User: The target is a DUF4279 domain-containing protein from Acidobacteriota, possibly a single domain of it: MSHKYTVEFRIYGKSLDPAAVTADLGLEPCRTVNPGTRRADGRLLEGLWAFDGDPSEAFSGSLEEALRFVLDLLHPLKERILAYRTSAHLVWWCGHFQSSFDGGYTLSAAVLGQLSDFGVEFTVDNYFSESEATAE

The starting nanobody is: QVQLQESGGGLVQPGGSLRLSCAASGSIFSIDTMGWYRQAPGKQRELVAAIDSYGSPKYADSVKGRFTISRDNAKNTVYLQMNSLKPEDTAVYYCTADDPGRYAVYWGQGTQVTVSS

Folding the sequences together gives this model.
Amino acid sequence: MSHKYTVEFRIYGKSLDPAAVTADLGLEPCRTVNPGTRRADGRLLEGLWAFDGDPSEAFSGSLEEALRFVLDLLHPLKERILAYRTSAHLVWWCGHFQSSFDGGYTLSAAVLGQLSDFGVEFTVDNYFSESEATAE
Amino acid sequence: QVQLQESGGGLVQPGGSLRLSCAASGSIFSIDTMGWYRQAPGKQRELVAAIDSYGSPKYADSVKGRFTISRDNAKNTVYLQMNSLKPEDTAVYYCTADDPGRYAVYWGQGTQVTVSS
């Protein structure tokens, strides 16, 4: 079983209008959520604008390649995107899909430098399903 | 698609007990906070209890000391132990779960709890 990776650049906001973000940036999001839905703990769900650039499945095997792909697409709009920090929370939201407990990913110094230069919070969520791993 | 399946509702006398269960199944991406809401006829849906993935619970004031929320992370299942039930606890009880990875909130179809003598 191979490990898979996803990369999304996410903008969250209590008053976020995702359609306005799309119009402003000229980027087609992979998903949007309007604010106001109740969460399991009673708090309100924030609005979401998420962008992955519609990558080919060839990038799913390498976090490095997936990050480079999205970074290249967002780089020309960096100043425009970072202006949202005044009213929104920005994050790189990466998924690491594990079919085994061991294994991981490597990020080059070049990509780490690009992430540092972009200056936005970086998150990797690790997902493991014991039901998928238990075919003995 | 994730499905939440509730069970354990029913008719009970005042002072009695019920235990609700709710299991998440399907294409599970991530499950964090799980919780229970209820809606009585003519009333707005209200939070009853919630529990995070670390087991830290939260309760509405109206149920503190009578209800206990718990979870089994291995089964993606949340439980609500309801003791000292009162007629005002009569409602449809809805299970809910947060999926931060998909940035979604899932809801069950609800289970009826009726407290009547």

Where does it sit?

Reply: It lies across several strands bearing target Arg10, Tyr12, Arg31, Arg39, Trp93, Phe97 and Tyr127, and the loop holding Ala40 and Asp41. Numbering is sequential along each chain, with no antibody scheme. All structures are computed, and each effect comes from comparing predicted interfaces rather than from measurement.

User: In the binder's CDR1, Thr33 rests on target Ala40 and Asp41. Should I prioritize threonine 33 to arginine?

Reply: No, predicted binding falls. The arginine forms a salt bridge with target Asp41 but leaves Ala40 and approaches Arg39, where repulsion probably outweighs the gain. The starting design remains the current lead.

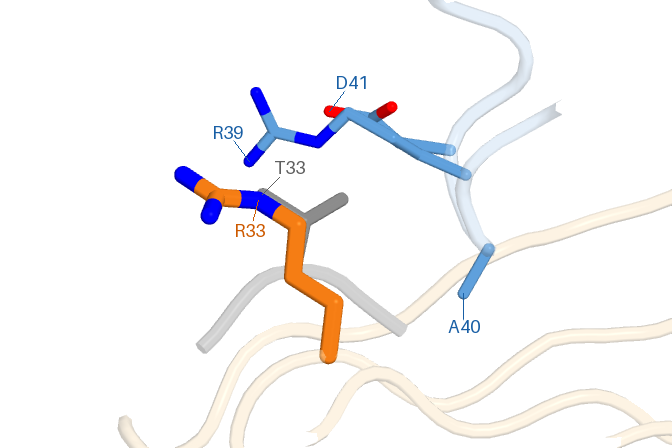
Threonine 33 to arginine, with the old side chain gray, the new one orange, and target Arg39, Ala40 and Asp41 blue. Each close-up shows one of several predicted models, with close polar atoms joined by dashes; some don't hold up in repeat predictions, and the text doesn't count them.

User: Pro100 in CDR3 only grazes target Arg10 and Trp93. Is proline 100 to isoleucine favourable or unfavourable?

Reply: Favourable in the model, so this mutant becomes the current lead. Ile100 merely brushes target Arg10, while binder Asp98 settles against target Arg39 and nears the like-charged Asp41. Direct contacts explain little; removing proline's ring may let the loop adjust.

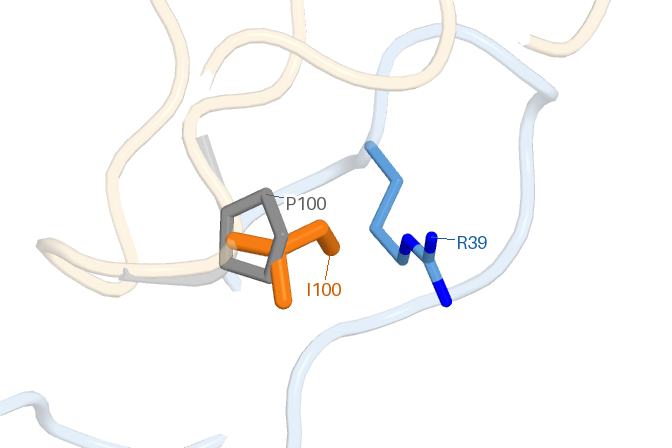
Proline 100 to isoleucine, beside target Arg39.

User: Binder Arg102, also in CDR3, hydrogen-bonds through its backbone to target Arg31. Arginine 102 to glycine would impair recognition. True?

Reply: True, recognition is predicted to weaken. The hydrogen bond survives, so the contacts don't explain it. Glycine may leave the loop too flexible.

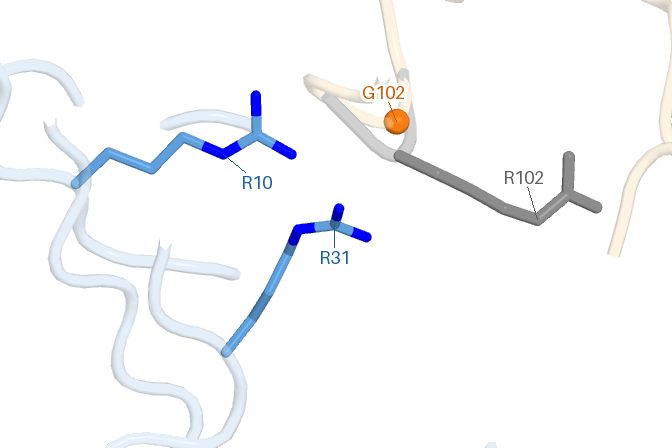
Arginine 102 to glycine, near target Arg10 and Arg31.

User: Take that backbone-bonded arginine again. True or false: with arginine 102 to leucine, the binder no longer binds as well as the current lead.

Reply: False; it is predicted to bind better, and becomes the current lead. Leu102 keeps the bond and nestles against target Trp93 and Phe97, while binder Ile100 now meets target Arg39. Covering those aromatic rings with a hydrophobic side chain probably helps, as may removing a positive charge near the target's arginines.

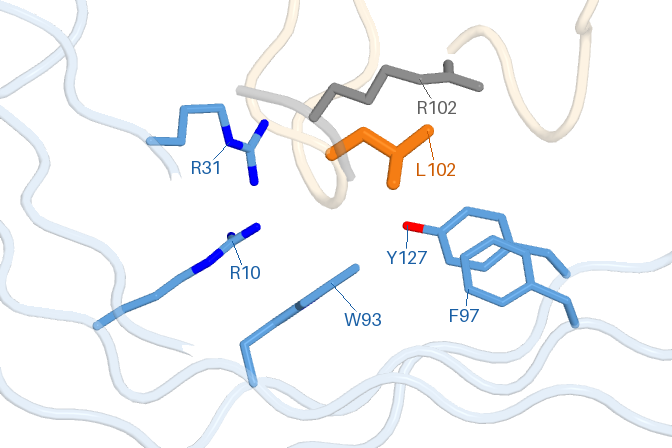
Arginine 102 to leucine, among target Arg10, Arg31, Trp93, Phe97 and Tyr127.

User: Leu102 now touches target Arg31, Trp93 and Phe97. Would dropping leucine 102 to isoleucine from the panel mean missing a better binder?

Reply: No, drop it; predicted binding declines sharply. The backbone bond holds, but both aromatic contacts vanish. Isoleucine branches closer to the backbone, which likely suits neither the reach to those rings nor the loop's shape.

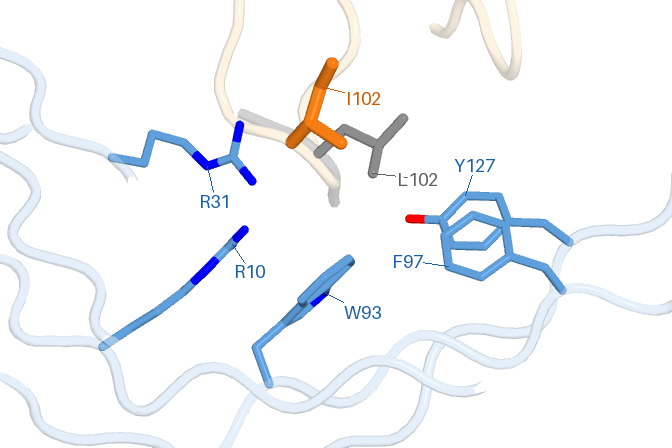
Leucine 102 to isoleucine, among target Arg10, Arg31, Trp93, Phe97 and Tyr127.

User: Asp98 in CDR3 makes a salt bridge with target Arg39 and a hydrogen bond to Ala40's backbone. Does aspartate 98 to arginine deserve priority?

Reply: No, expected binding falls steeply. The mutant has no reliable placement, so its contacts are unknown. Reversing the charge presumably turns attraction to target Arg39 into repulsion.

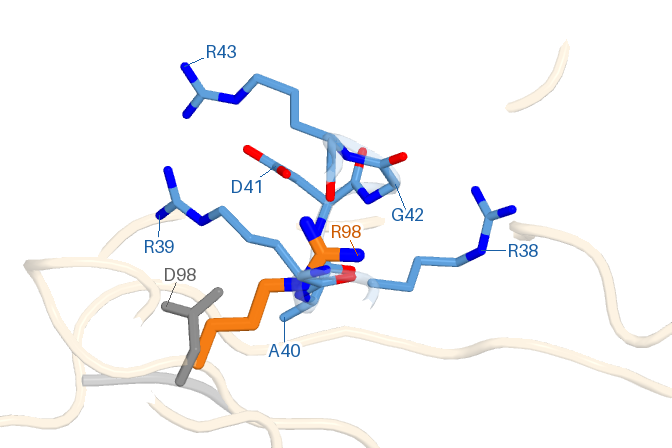
Aspartate 98 to arginine, overlaid on the current lead's pose near target Arg39, Ala40 and Asp41.

User: Val105 in CDR3 lightly brushes target Thr37, Arg38, Arg39 and Leu45. Is valine 105 to isoleucine favourable or unfavourable?

Reply: Neither; it looks neutral in the model, so valine stays. Ile105 reaches target Leu45, while binder Tyr37 loses contact with target Arg38. These small changes may cancel.

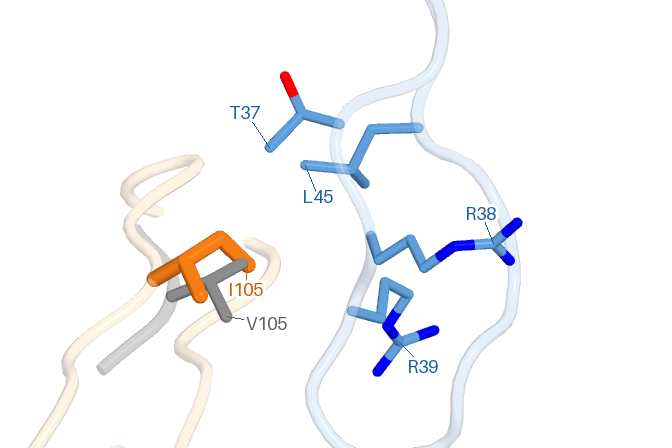
Valine 105 to isoleucine, beside target Thr37, Arg38, Arg39 and Leu45.

User: Ala50 in CDR2 lies against target Asp41. Is it true that alanine 50 to methionine would impair recognition?

Reply: Yes, severely, according to the prediction. Met50 still touches target Asp41, but binder Thr33, Leu47 and Lys58 all lose their hold on it, despite some gains in CDR3. The longer side chain probably pushes the target loop out of its cradle.

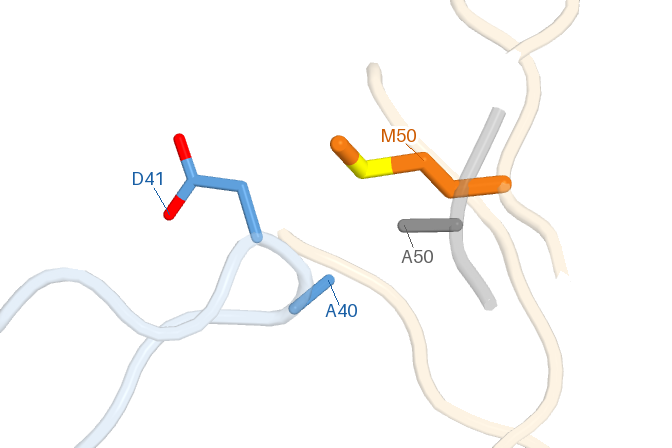
Alanine 50 to methionine, beside target Ala40 and Asp41.

User: Gly35 in CDR1 just skims target Ala40. True or false: glycine 35 to isoleucine binds less well than the current lead.

Reply: True, it is predicted to bind far less well, and no dependable pose emerges. Glycine's lack of a side chain probably leaves room for target Ala40 that isoleucine would fill.

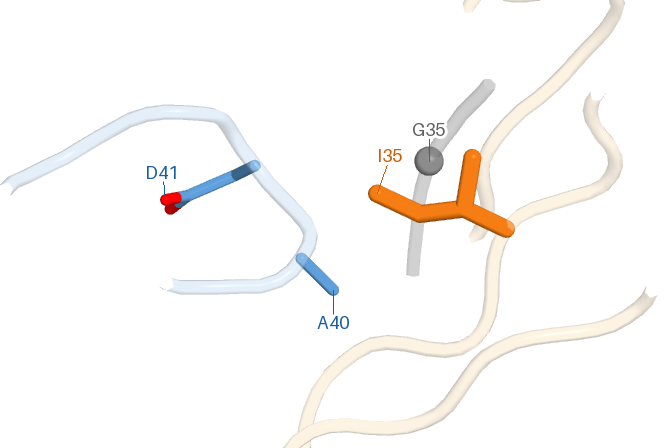
Glycine 35 to isoleucine, near target Ala40 and Asp41.

User: Tyr103 in CDR3 sits among target Tyr12, Val33, Leu45 and Leu48, and hydrogen-bonds to Glu46's backbone. If I skip tyrosine 103 to arginine, do I miss a better binder?

Reply: No, computed binding drops a long way. Arginine keeps target Tyr12 and Leu48, loses Val33, Leu45 and the hydrogen bond, and brings its charge near Arg10. This largely hydrophobic patch seems to suit an uncharged ring.

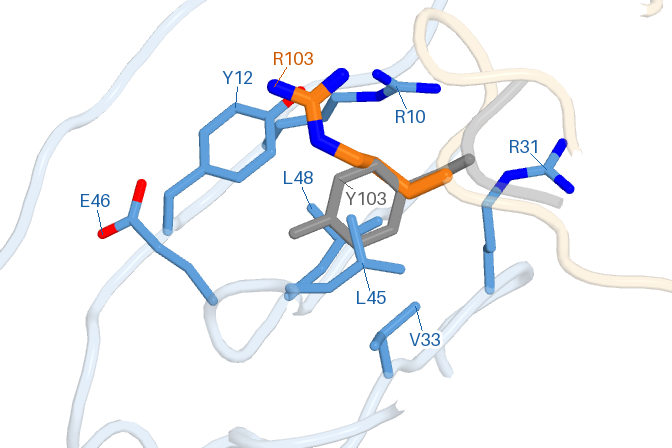
Tyrosine 103 to arginine, among target Arg10, Tyr12, Val33, Leu45, Glu46 and Leu48.

User: Phe29 in CDR1 leans on target Phe97 and Tyr127. Should phenylalanine 29 to valine be a priority?

Reply: No particular reason; predicted binding is about unchanged, and Phe29 stays. Valine touches both target rings, though binder Tyr37 loses some packing. An aromatic side chain appears unnecessary here.

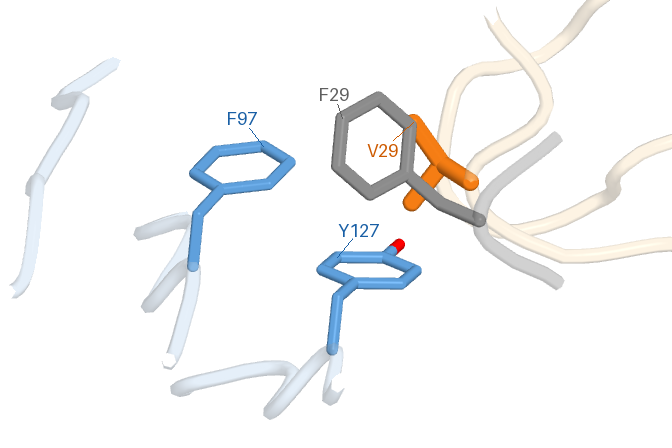
Phenylalanine 29 to valine, beside target Phe97 and Tyr127.

User: For that same residue against those two rings, is phenylalanine 29 to asparagine favourable or unfavourable?

Reply: Neither; the prediction is neutral, and the current lead stands. Asn29 keeps target Phe97 but lets go of Tyr127, suggesting that contact is dispensable.

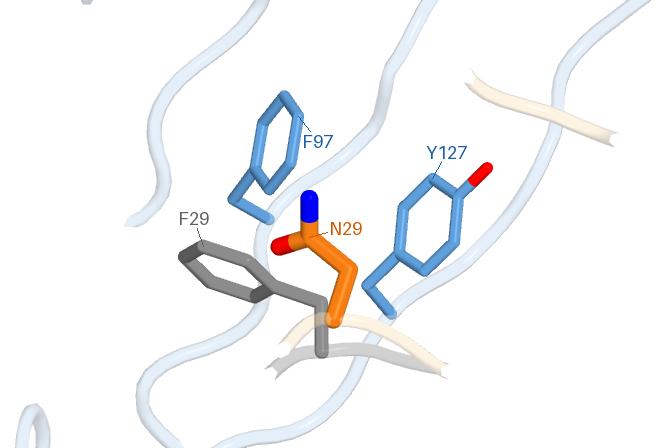
Phenylalanine 29 to asparagine, beside target Phe97 and Tyr127.

User: Back to binder Val105, lightly touching target Arg38, Arg39 and their neighbours. Valine 105 to lysine would impair recognition. True?

Reply: True, the predicted loss is large, and the model finds no convincing arrangement. Since isoleucine is tolerated, a long, positive side chain beside those arginines is the likely problem.

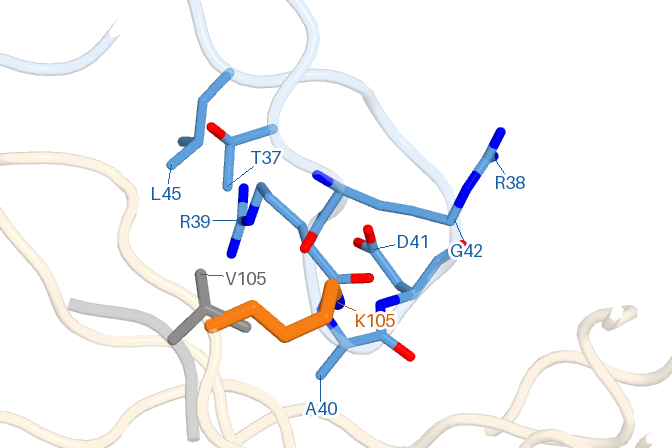
Valine 105 to lysine, overlaid on the current lead's pose near target Thr37, Arg38, Arg39 and Leu45.

User: Binder Phe29 still meets target Phe97 and Tyr127. True or false: phenylalanine 29 to leucine falls short of the current lead.

Reply: True, it is expected to bind less well. Leu29 keeps target Tyr127 but loses Phe97, and binder Asp32 gains a salt bridge with target Arg39. Phenylalanine, valine and asparagine all touch Phe97, so that contact may be the one that matters.

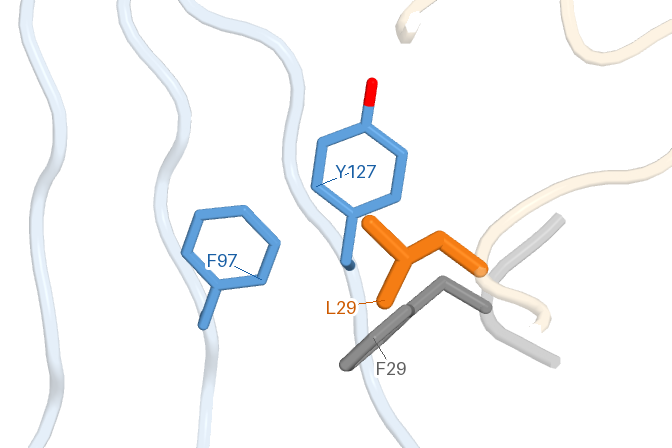
Phenylalanine 29 to leucine, beside target Phe97 and Tyr127.

User: Asp99 in CDR3 scarcely reaches target Tyr127. Would leaving out aspartate 99 to glutamate cost me a better binder?

Reply: No, predicted binding is about the same, so Asp99 stays. Glutamate makes no lasting target contact, and the swap preserves the charge, which probably explains the lack of effect.

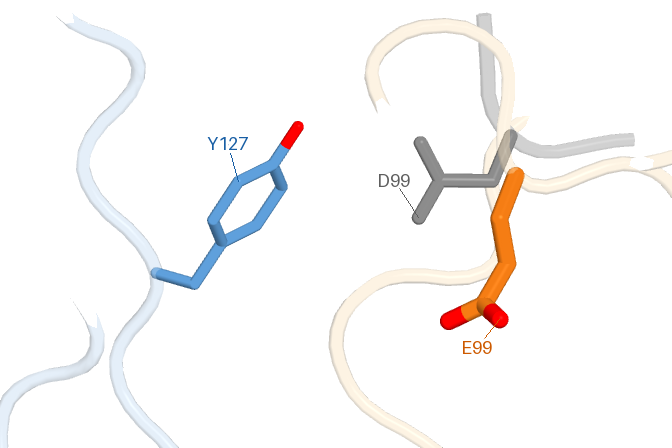
Aspartate 99 to glutamate, near target Tyr127.

User: Which design comes out best, and what does this target want?

Reply: The best carries proline 100 to isoleucine and arginine 102 to leucine: QVQLQESGGGLVQPGGSLRLSCAASGSIFSIDTMGWYRQAPGKQRELVAAIDSYGSPKYADSVKGRFTISRDNAKNTVYLQMNSLKPEDTAVYYCTADDIGLYAVYWGQGTQVTVSS

It is predicted to bind far better than the start, with moderate confidence in the modelled interface.

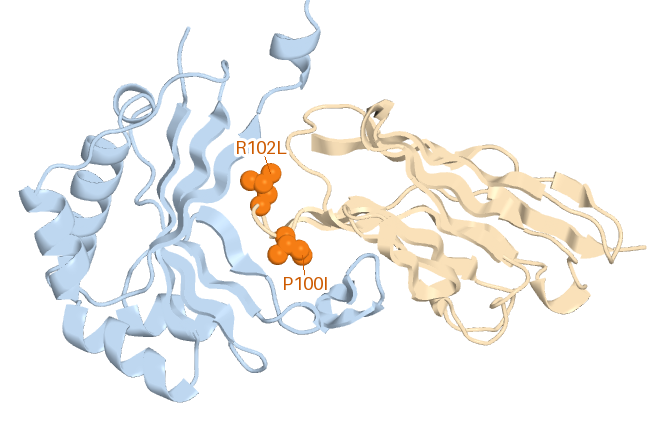
The whole final complex, with the target pale blue, the binder pale orange, and the changed side chains as orange spheres.

The predictions favor an interface carried largely by CDR3: acidic Asp98 facing target Arg39, leucine at 102 against target Trp93 and Phe97, and aromatic Tyr103 on the patch around target Tyr12 and Leu48. At binder position 100, isoleucine is preferred to proline.

They also favor small binder residues, Thr33, Gly35 and Ala50, around target Ala40 and Asp41, with binder Tyr37 and Lys58 hydrogen-bonding to that stretch of backbone. Binder position 29 accepts varied side chains, apparently provided they touch target Phe97, while 99 and 105 tolerate conservative swaps.

On the binder, they argue against bulk at 35 or 50, glycine or isoleucine at 102, and positive charge at 33, 98, 103 or 105, all near the target's arginines.